Fitting a nanobody to molybdopterin synthase

How does a binder cover exposed hydrophobic side chains when charged ones lie all around them? Burying the first kind is favorable, but stripping water from the second is costly unless polar partners replace it. This is the problem posed by our site on the molybdopterin synthase catalytic subunit from Percomorphaceae.

Target sequence: MVEPHRDVLKLRRDWLSVQEVVDAVSSASCGATSVFIGTTREDVLDGRKVIGLEYEAYEPMAQSEFRKLCDVIRERWPSVTHVCVHHRLGWVKVGEASVVMAISSPHRHDGQQAMQQAVEQLKARLPVWKKEVYDSQEASWKENSECPWASNHKQ

Starting nanobody: AVQLQASGGGFVQPGGSLRLSCAASGFTENFLIEGWFRQAPGKEREFVSAIVLSDGSTYYADSVKGRFTISRDNSKNTVYLQMNSLRAEDTATYYCAALVRNGSGQQDHGNSAYWGQGTQVTVSS

Backbone model:
Amino acid sequence: MVEPHRDVLKLRRDWLSVQEVVDAVSSASCGATSVFIGTTREDVLDGRKVIGLEYEAYEPMAQSEFRKLCDVIRERWPSVTHVCVHHRLGWVKVGEASVVMAISSPHRHDGQQAMQQAVEQLKARLPVWKKEVYDSQEASWKENSECPWASNHKQ
Amino acid sequence: AVQLQASGGGFVQPGGSLRLSCAASGFTENFLIEGWFRQAPGKEREFVSAIVLSDGSTYYADSVKGRFTISRDNSKNTVYLQMNSLRAEDTATYYCAALVRNGSGQQDHGNSAYWGQGTQVTVSS
């Protein structure tokens, strides 16, 4: 009997565990697990250094879009067995992981190919609203966020 | 630069209707998702509705489902929120927002959220 797919998206405010995500897609019928870890890197945007990101999401929409992503992936790679994504919410410092994704498959090629497309689609469709925080604006970030509710502040 | 201009708020009696508009400019070809949020005094911001631009999929908070309709006029880069059967608990400042693809991001900072100014909706008899 074909194992039912386990496709899991979790939006988490605590640190992500790569091992937890890998375990979630574990299966005796799968000889390969593909993993992607998205980390927040130090960067300069508009002449200012990015020191972190803050993430928010609307859970029901994220879950619906994740199901669509998994359907699209399996149309092209039917052997994809399980998919797990944990995405961080709240404050994420430079160097911390904001997303961990794992895909299990019987053999490595389909899983590796599916991962490449899954990452691109996750970025394009997952409604995780992010804001960059800069070293020159750290205090201002807490007061004058681009998100009106995230900074308790004027305007 | 991305700019979002929300309008259409006002004072209305319970059971009435309003239509909010959010006109967008700047990098509109990079928009991925547009939506509406609201915040009543003393409360946390809450999601109201969103539309995914690639396929037109729409989403609604349970509290507004069946009463509010989101739509987009791509030729005007404007998203609308038609609010029907308004209730006192719909009183809030309504904000439009866009999730926009940044062209340089290869990591988690590749998309940014942009917010419009709020427009006040007051539902009272």
């Amino acid at each position: 009997m074909v194992e039912p797919h386990r496709d899991v998206l979790k939006l988490r405010r605590d640190w992500l565990s790569v091992q937890e995500v890998v375990d979630a897609v574990s299966s005796a019928s799968c000889g390969a697990t593909s993993v992607f870890i998205g980390t927040t890197r130090e960067d300069v945007l508009d002449g200012r250094k990015v020191i972190g990101l803050e993430y928010e999401a609307y859970e029901p929409m994220a879950q619906s879009e994740f199901r669509k992503l998994c359907d699209v992936i399996r149309e092209r790679w039917p052997s994809v067995t399980h998919v797990c994504v944990h995405h961080r919410l709240g404050w994420v410092k430079v160097g911390e992981a904001s997303v961990v994704m794992a895909i299990s498959s019987p053999h490595r090629h389909d899983g590796q190919q599916a991962m490449q497309q899954a990452v691109e689609q996750l970025k394009a469709r997952l409604p995780v609203w992010k804001k960059e925080v800069y070293d020159s604006q750290e205090a201002s970030w807490k007061e004058n966020s681009e998100c009106p509710w995230a900074s308790n502040h004027k305007q | 630069a991305v700019q979002l201009q929300a309008s259409g708020g006002g004072f209305v009696q319970p059971g009435g209707s309003l239509r909010l508009s959010c006109a967008a400019s700047g990098f509109t070809e990079n928009f991925l998702i547009e939506g509406w949020f609201r915040q009543a005094p003393g409360k946390e911001r809450e999601f109201v509705s969103a539309i995914v631009l690639s396929d037109g999929s729409t989403y609604y908070a349970d509290s507004v489902k069946g009463r509010f309709t989101i739509s987009r006029d791509n030729s005007k880069n404007t998203v609308y929120l038609q609010m029907n059967s308004l209730r006192a608990e719909d009183t809030a400042t309504y904000y439009c927002a866009a999730l926009v693809r940044n062209g340089s991001g290869q990591q988690d900072h590749g998309n940014s959220a942009y917010w419009g100014q709020g427009t006040q909706v007051t539902v009272s008899s």

All structures and binding outcomes here are computed predictions, not assay results. Numbering runs sequentially along each chain, without an antibody scheme. Each trial is compared with the parent sequence, the best design so far.

Q: What does N102K do in the binder's CDR3 loop?

A: It is predicted to be tolerated, and the parent sequence stays. The asparagine has no stable partner, and the lysine only grazes target E132, forming no salt bridge despite their opposite charges.

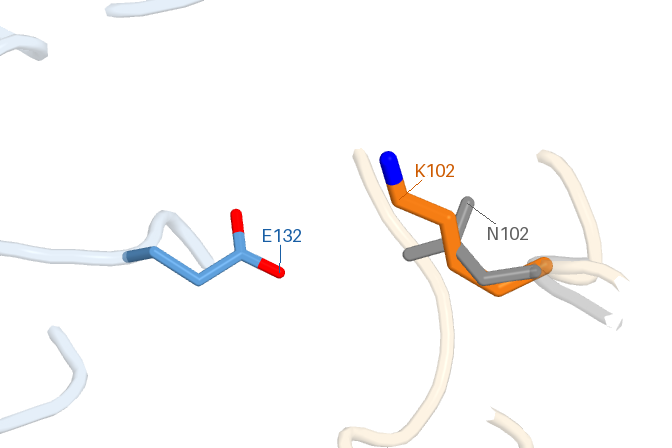
N102K near target E132, with the old side chain gray, the new one orange and the target blue. Each close-up shows one of several predicted models, with close polar atoms joined by dashes; some don't hold up in repeat predictions, and the text doesn't count them.

Q: What if CDR2 trades an acid for an aromatic ring, with D55Y?

A: The score is about level, so the mutation is not kept. Salt bridges to target K68 and R125 give way to tyrosine packing against R125. The pose shifts and other contacts come and go, which may offset the lost bridges.

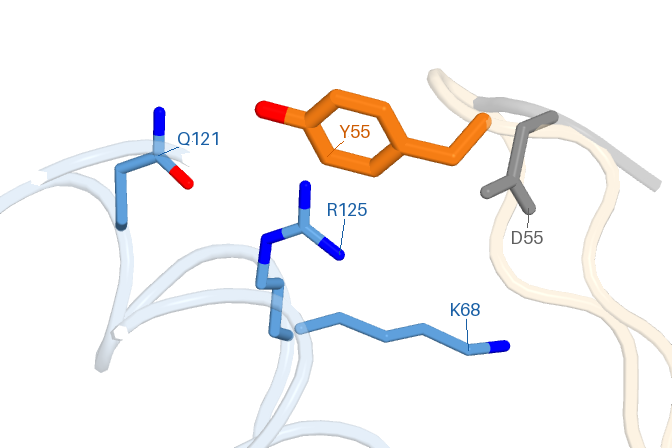
D55Y with target K68, Q121 and R125.

Q: How does S57R fare in the same loop?

A: It gives a poorer predicted binder and is dropped. The serine hydrogen-bonds to target K68. Arginine gains a salt bridge to target E65 but brings positive charge near target K68 and R125, and binder D55 loses its bridges to both. Repulsion and disrupted neighbors probably outweigh the new pairing.

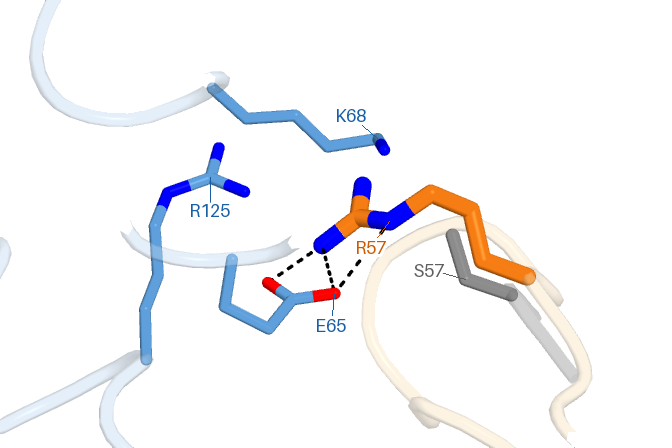
S57R with target E65, K68 and R125.

Q: What follows from Q107W in CDR3?

A: Predicted binding hardly changes, and the parent sequence stands. The glutamine only brushes the target, whereas tryptophan lies against target F36, G38, V99, V119, L122 and K123 and hydrogen-bonds to S98. However, the pose moves, separating binder R45 from target E56 and binder S54 from target R125. The gains and losses may cancel.

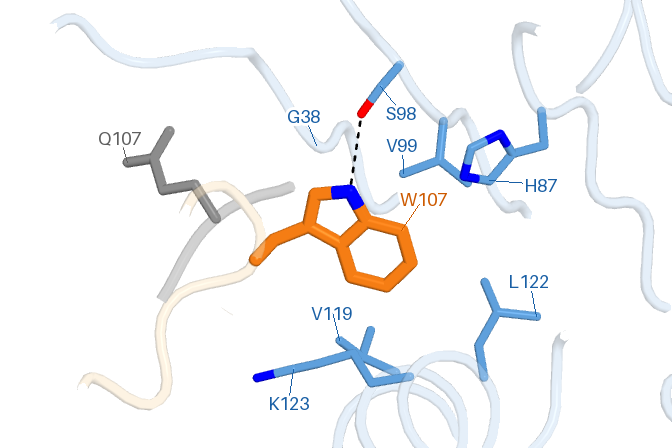
Q107W among target G38, S98, V99, V119, L122 and K123.

Q: And A98Y, at the base of CDR3?

A: This is predicted to be tolerated but is not adopted. Alanine and tyrosine both merely skim target W129, so the ring adds little direct contact.

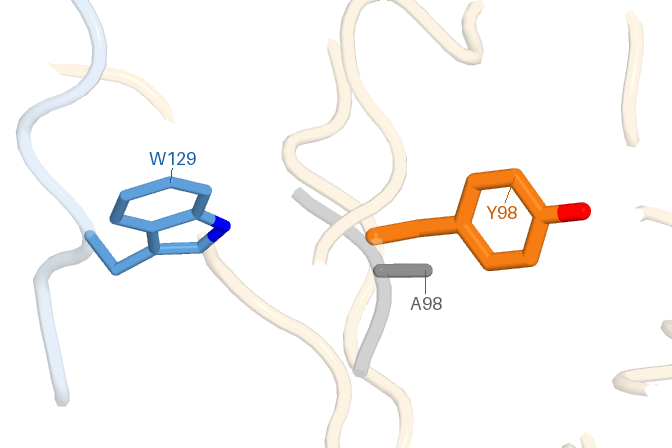
A98Y beside target W129.

Q: Returning to an earlier CDR3 position, what about N102Y?

A: It is neither superior nor inferior by the score, so asparagine remains. Neither residue holds a lasting contact with the target. Together with the lysine result, this suggests a position outside the working interface.

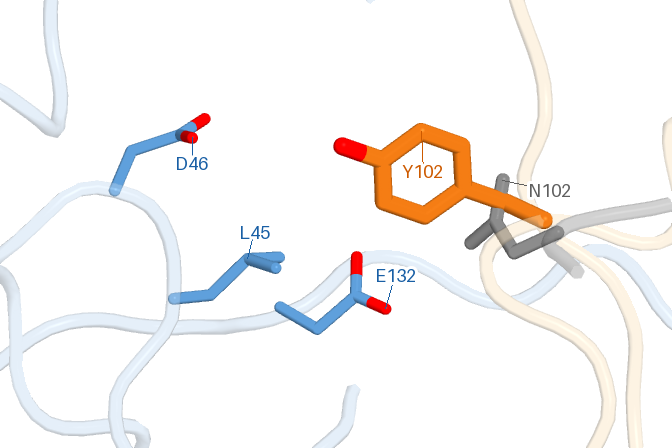
N102Y with target L45, D46 and E132.

Q: What happens when G110L gives a CDR3 glycine a side chain?

A: The mutation is predicted to be advantageous and enters the parent sequence. Glycine scarcely reaches target K130, while leucine rests against target Y55. The pose shifts too: binder H109 meets target F36, binder A113 meets target K130, and the backbone of binder D108 hydrogen-bonds to target K123, although binder S54 loses its bond to target R125. The benefit may come from hydrophobic burial, the reseated loop or both.

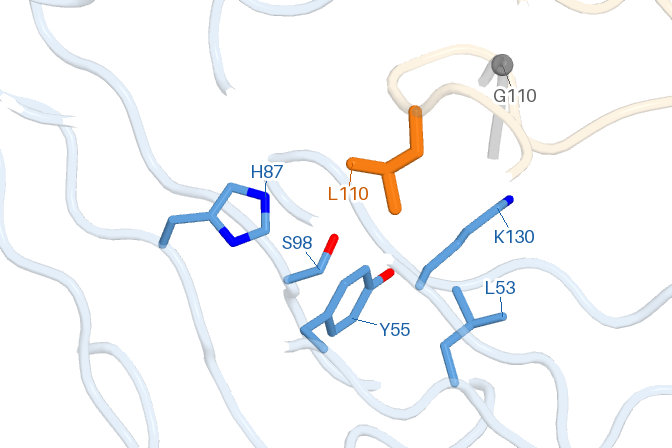
G110L, with the old binder laid onto the new pose, near target L53, Y55 and K130.

Q: What does Y59K do in CDR2?

A: It is predicted to be severely damaging and is rejected. The tyrosine lies along a target helix at M61, S64 and E65, hydrogen-bonding to S64, E65 and K68. With lysine, no reliable bound arrangement emerges, so we can only infer that those interactions are missed.

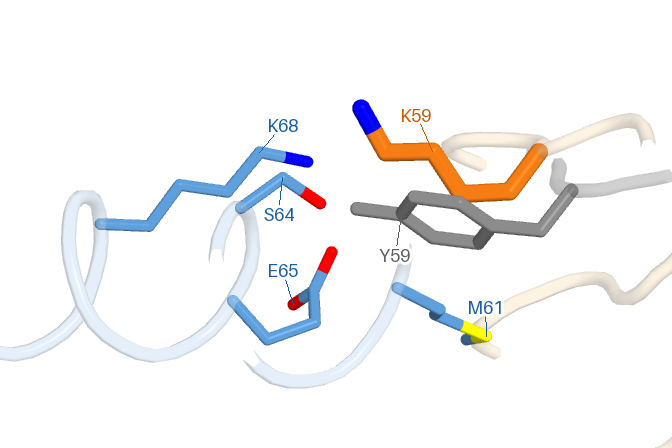
Y59K with target M61, S64, E65 and K68.

Q: How does a hydrophobic replacement, Y59I, compare with the parent sequence?

A: It is far inferior by the score, and tyrosine stays. Again the binder cannot be placed with confidence. Hydrophobicity alone seems insufficient, since the helix probably favors the combination of a flat ring and a hydroxyl.

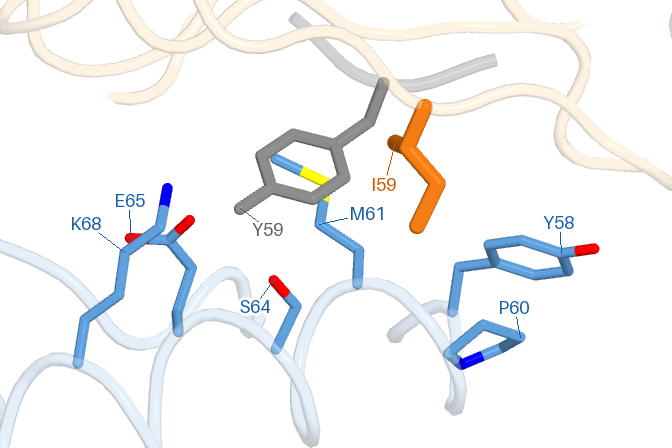
Y59I with target Y58, M61, S64, E65 and K68.

Q: What if L99Q makes a CDR3 position polar?

A: It is predicted to be tolerated, though not carried forward. Leucine contacts target P127, V128 and W129. Glutamine still leans on W129 and adds a hydrogen bond to the backbone of target L126, apparently an even exchange.

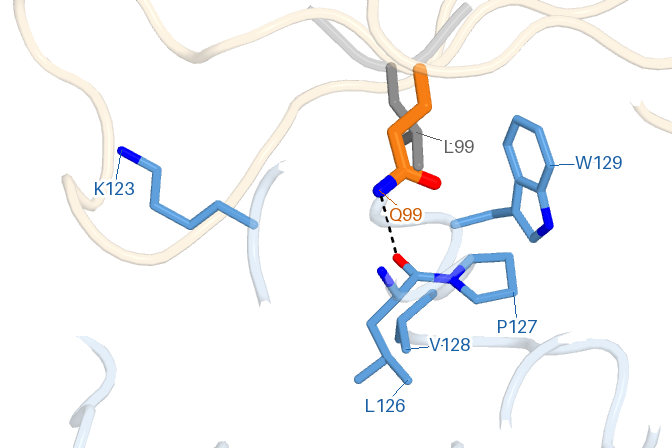
L99Q beside target L126, P127, V128 and W129.

Q: What comes of reversing a CDR2 charge with D55K?

A: The result is a poorer predicted binder, so aspartate is retained. Its salt bridges to target K68 and R125 vanish, and lysine makes only glancing contact with R125. Tyrosine also gives up those bridges without penalty, so the cost here may lie in positive charge or a lack of substitute packing.

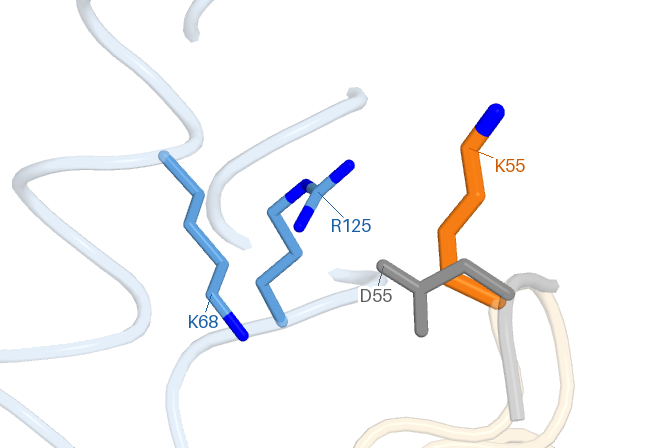
D55K with target K68 and R125.

Q: Moving to CDR1, how does I33T fare?

A: The score is essentially unchanged, and so is the parent sequence. Isoleucine nestles against target M61, P127 and W129, while threonine only brushes M61 and W129. New contacts from binder R45 and W115 to target W149 may compensate.

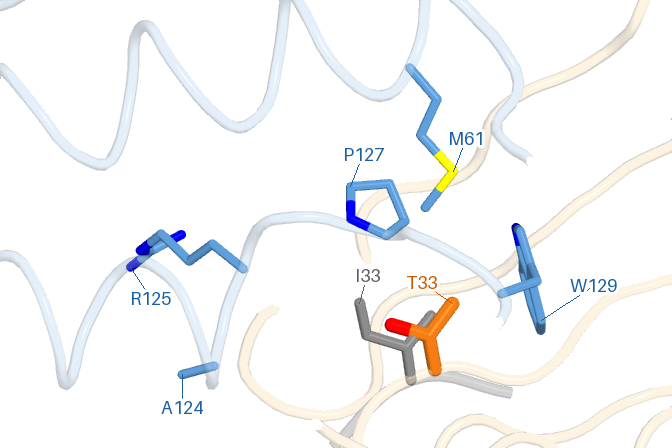
I33T with target M61, P127 and W129.

Q: What about A113T, near the end of CDR3?

A: It is superior by the score and joins G110L in the parent sequence. Threonine keeps alanine's packing against target W129 and K130, and its hydroxyl hydrogen-bonds to the K130 backbone. Binder W115 now bonds to that backbone too. Pairing with this strand plausibly outweighs the losses, which include the bridge from binder D55 to target R125.

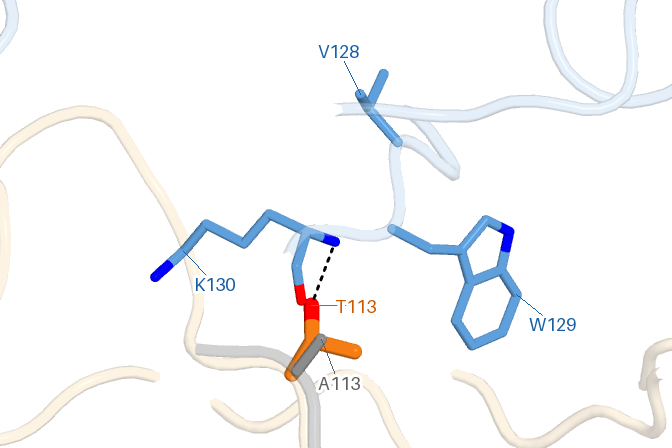
A113T alongside target V128, W129 and K130.

Q: What does another threonine, V52T, do in CDR2?

A: It gives an equivalent predicted binder and is left behind. The two side chains are similar in shape, and both barely reach target M61 and E65, so the hydroxyl seems to have little to do.

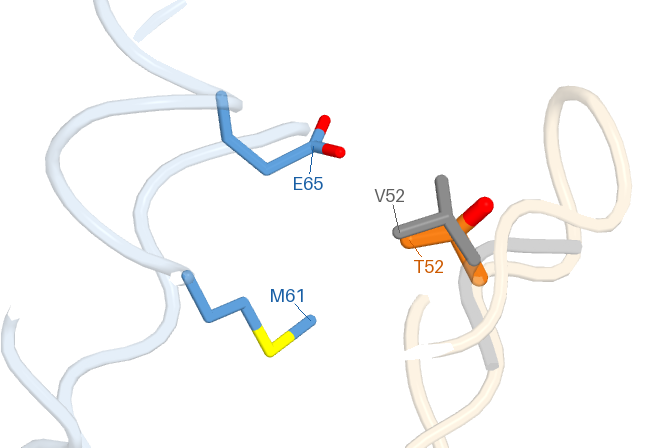
V52T near target M61 and E65.

Q: What is the effect of R101L in CDR3?

A: It yields a better predicted binder and is kept. Arginine has no persistent target contact, whereas leucine settles against target K123, presumably along the lysine's hydrocarbon stem. Removing positive charge near that lysine may also help. Elsewhere, binder W115 gains contact with target E56, and binder Q107 loses contact with target T40.

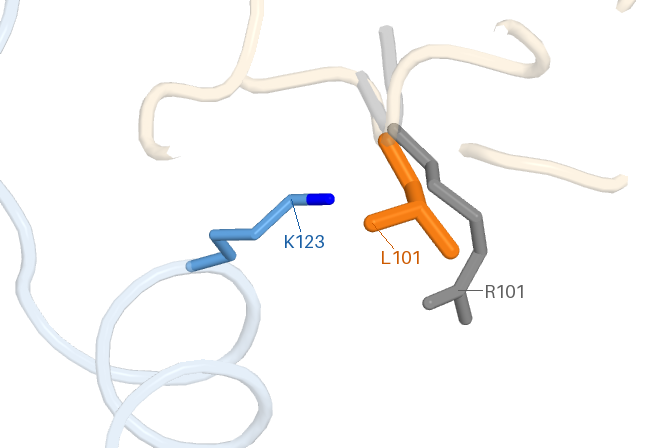
R101L beside target K123.

The best design overall is G110L+A113T+R101L, far superior to the start by the score and with a confidently predicted interface.

Final sequence: AVQLQASGGGFVQPGGSLRLSCAASGFTENFLIEGWFRQAPGKEREFVSAIVLSDGSTYYADSVKGRFTISRDNSKNTVYLQMNSLRAEDTATYYCAALVLNGSGQQDHLNSTYWGQGTQVTVSS

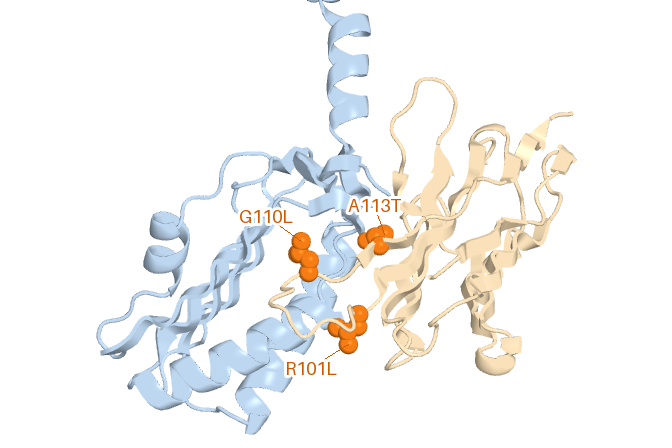
The final complex, with the target pale blue, the binder pale orange and the side chains changed from the start as orange spheres.

So what does this target want? The predictions favor keeping binder Y59, with its ring and hydroxyl against the target helix at M61, S64 and E65. Binder I33, F37, F47, A50, A97, L99 and W115 cover the hydrophobic surface of target M61, P127 and W129, although threonine at 33 or glutamine at 99 is tolerated. In CDR3, they favor leucines at 101 and 110 for packing, and threonine at 113 to engage the target backbone. The substitutions tried at binder 52, 98, 102 and 107 bring no clear predicted benefit. The changes to avoid are lysine or isoleucine at binder 59, and positive charge at binder 55 or 57, beside target K68 and R125.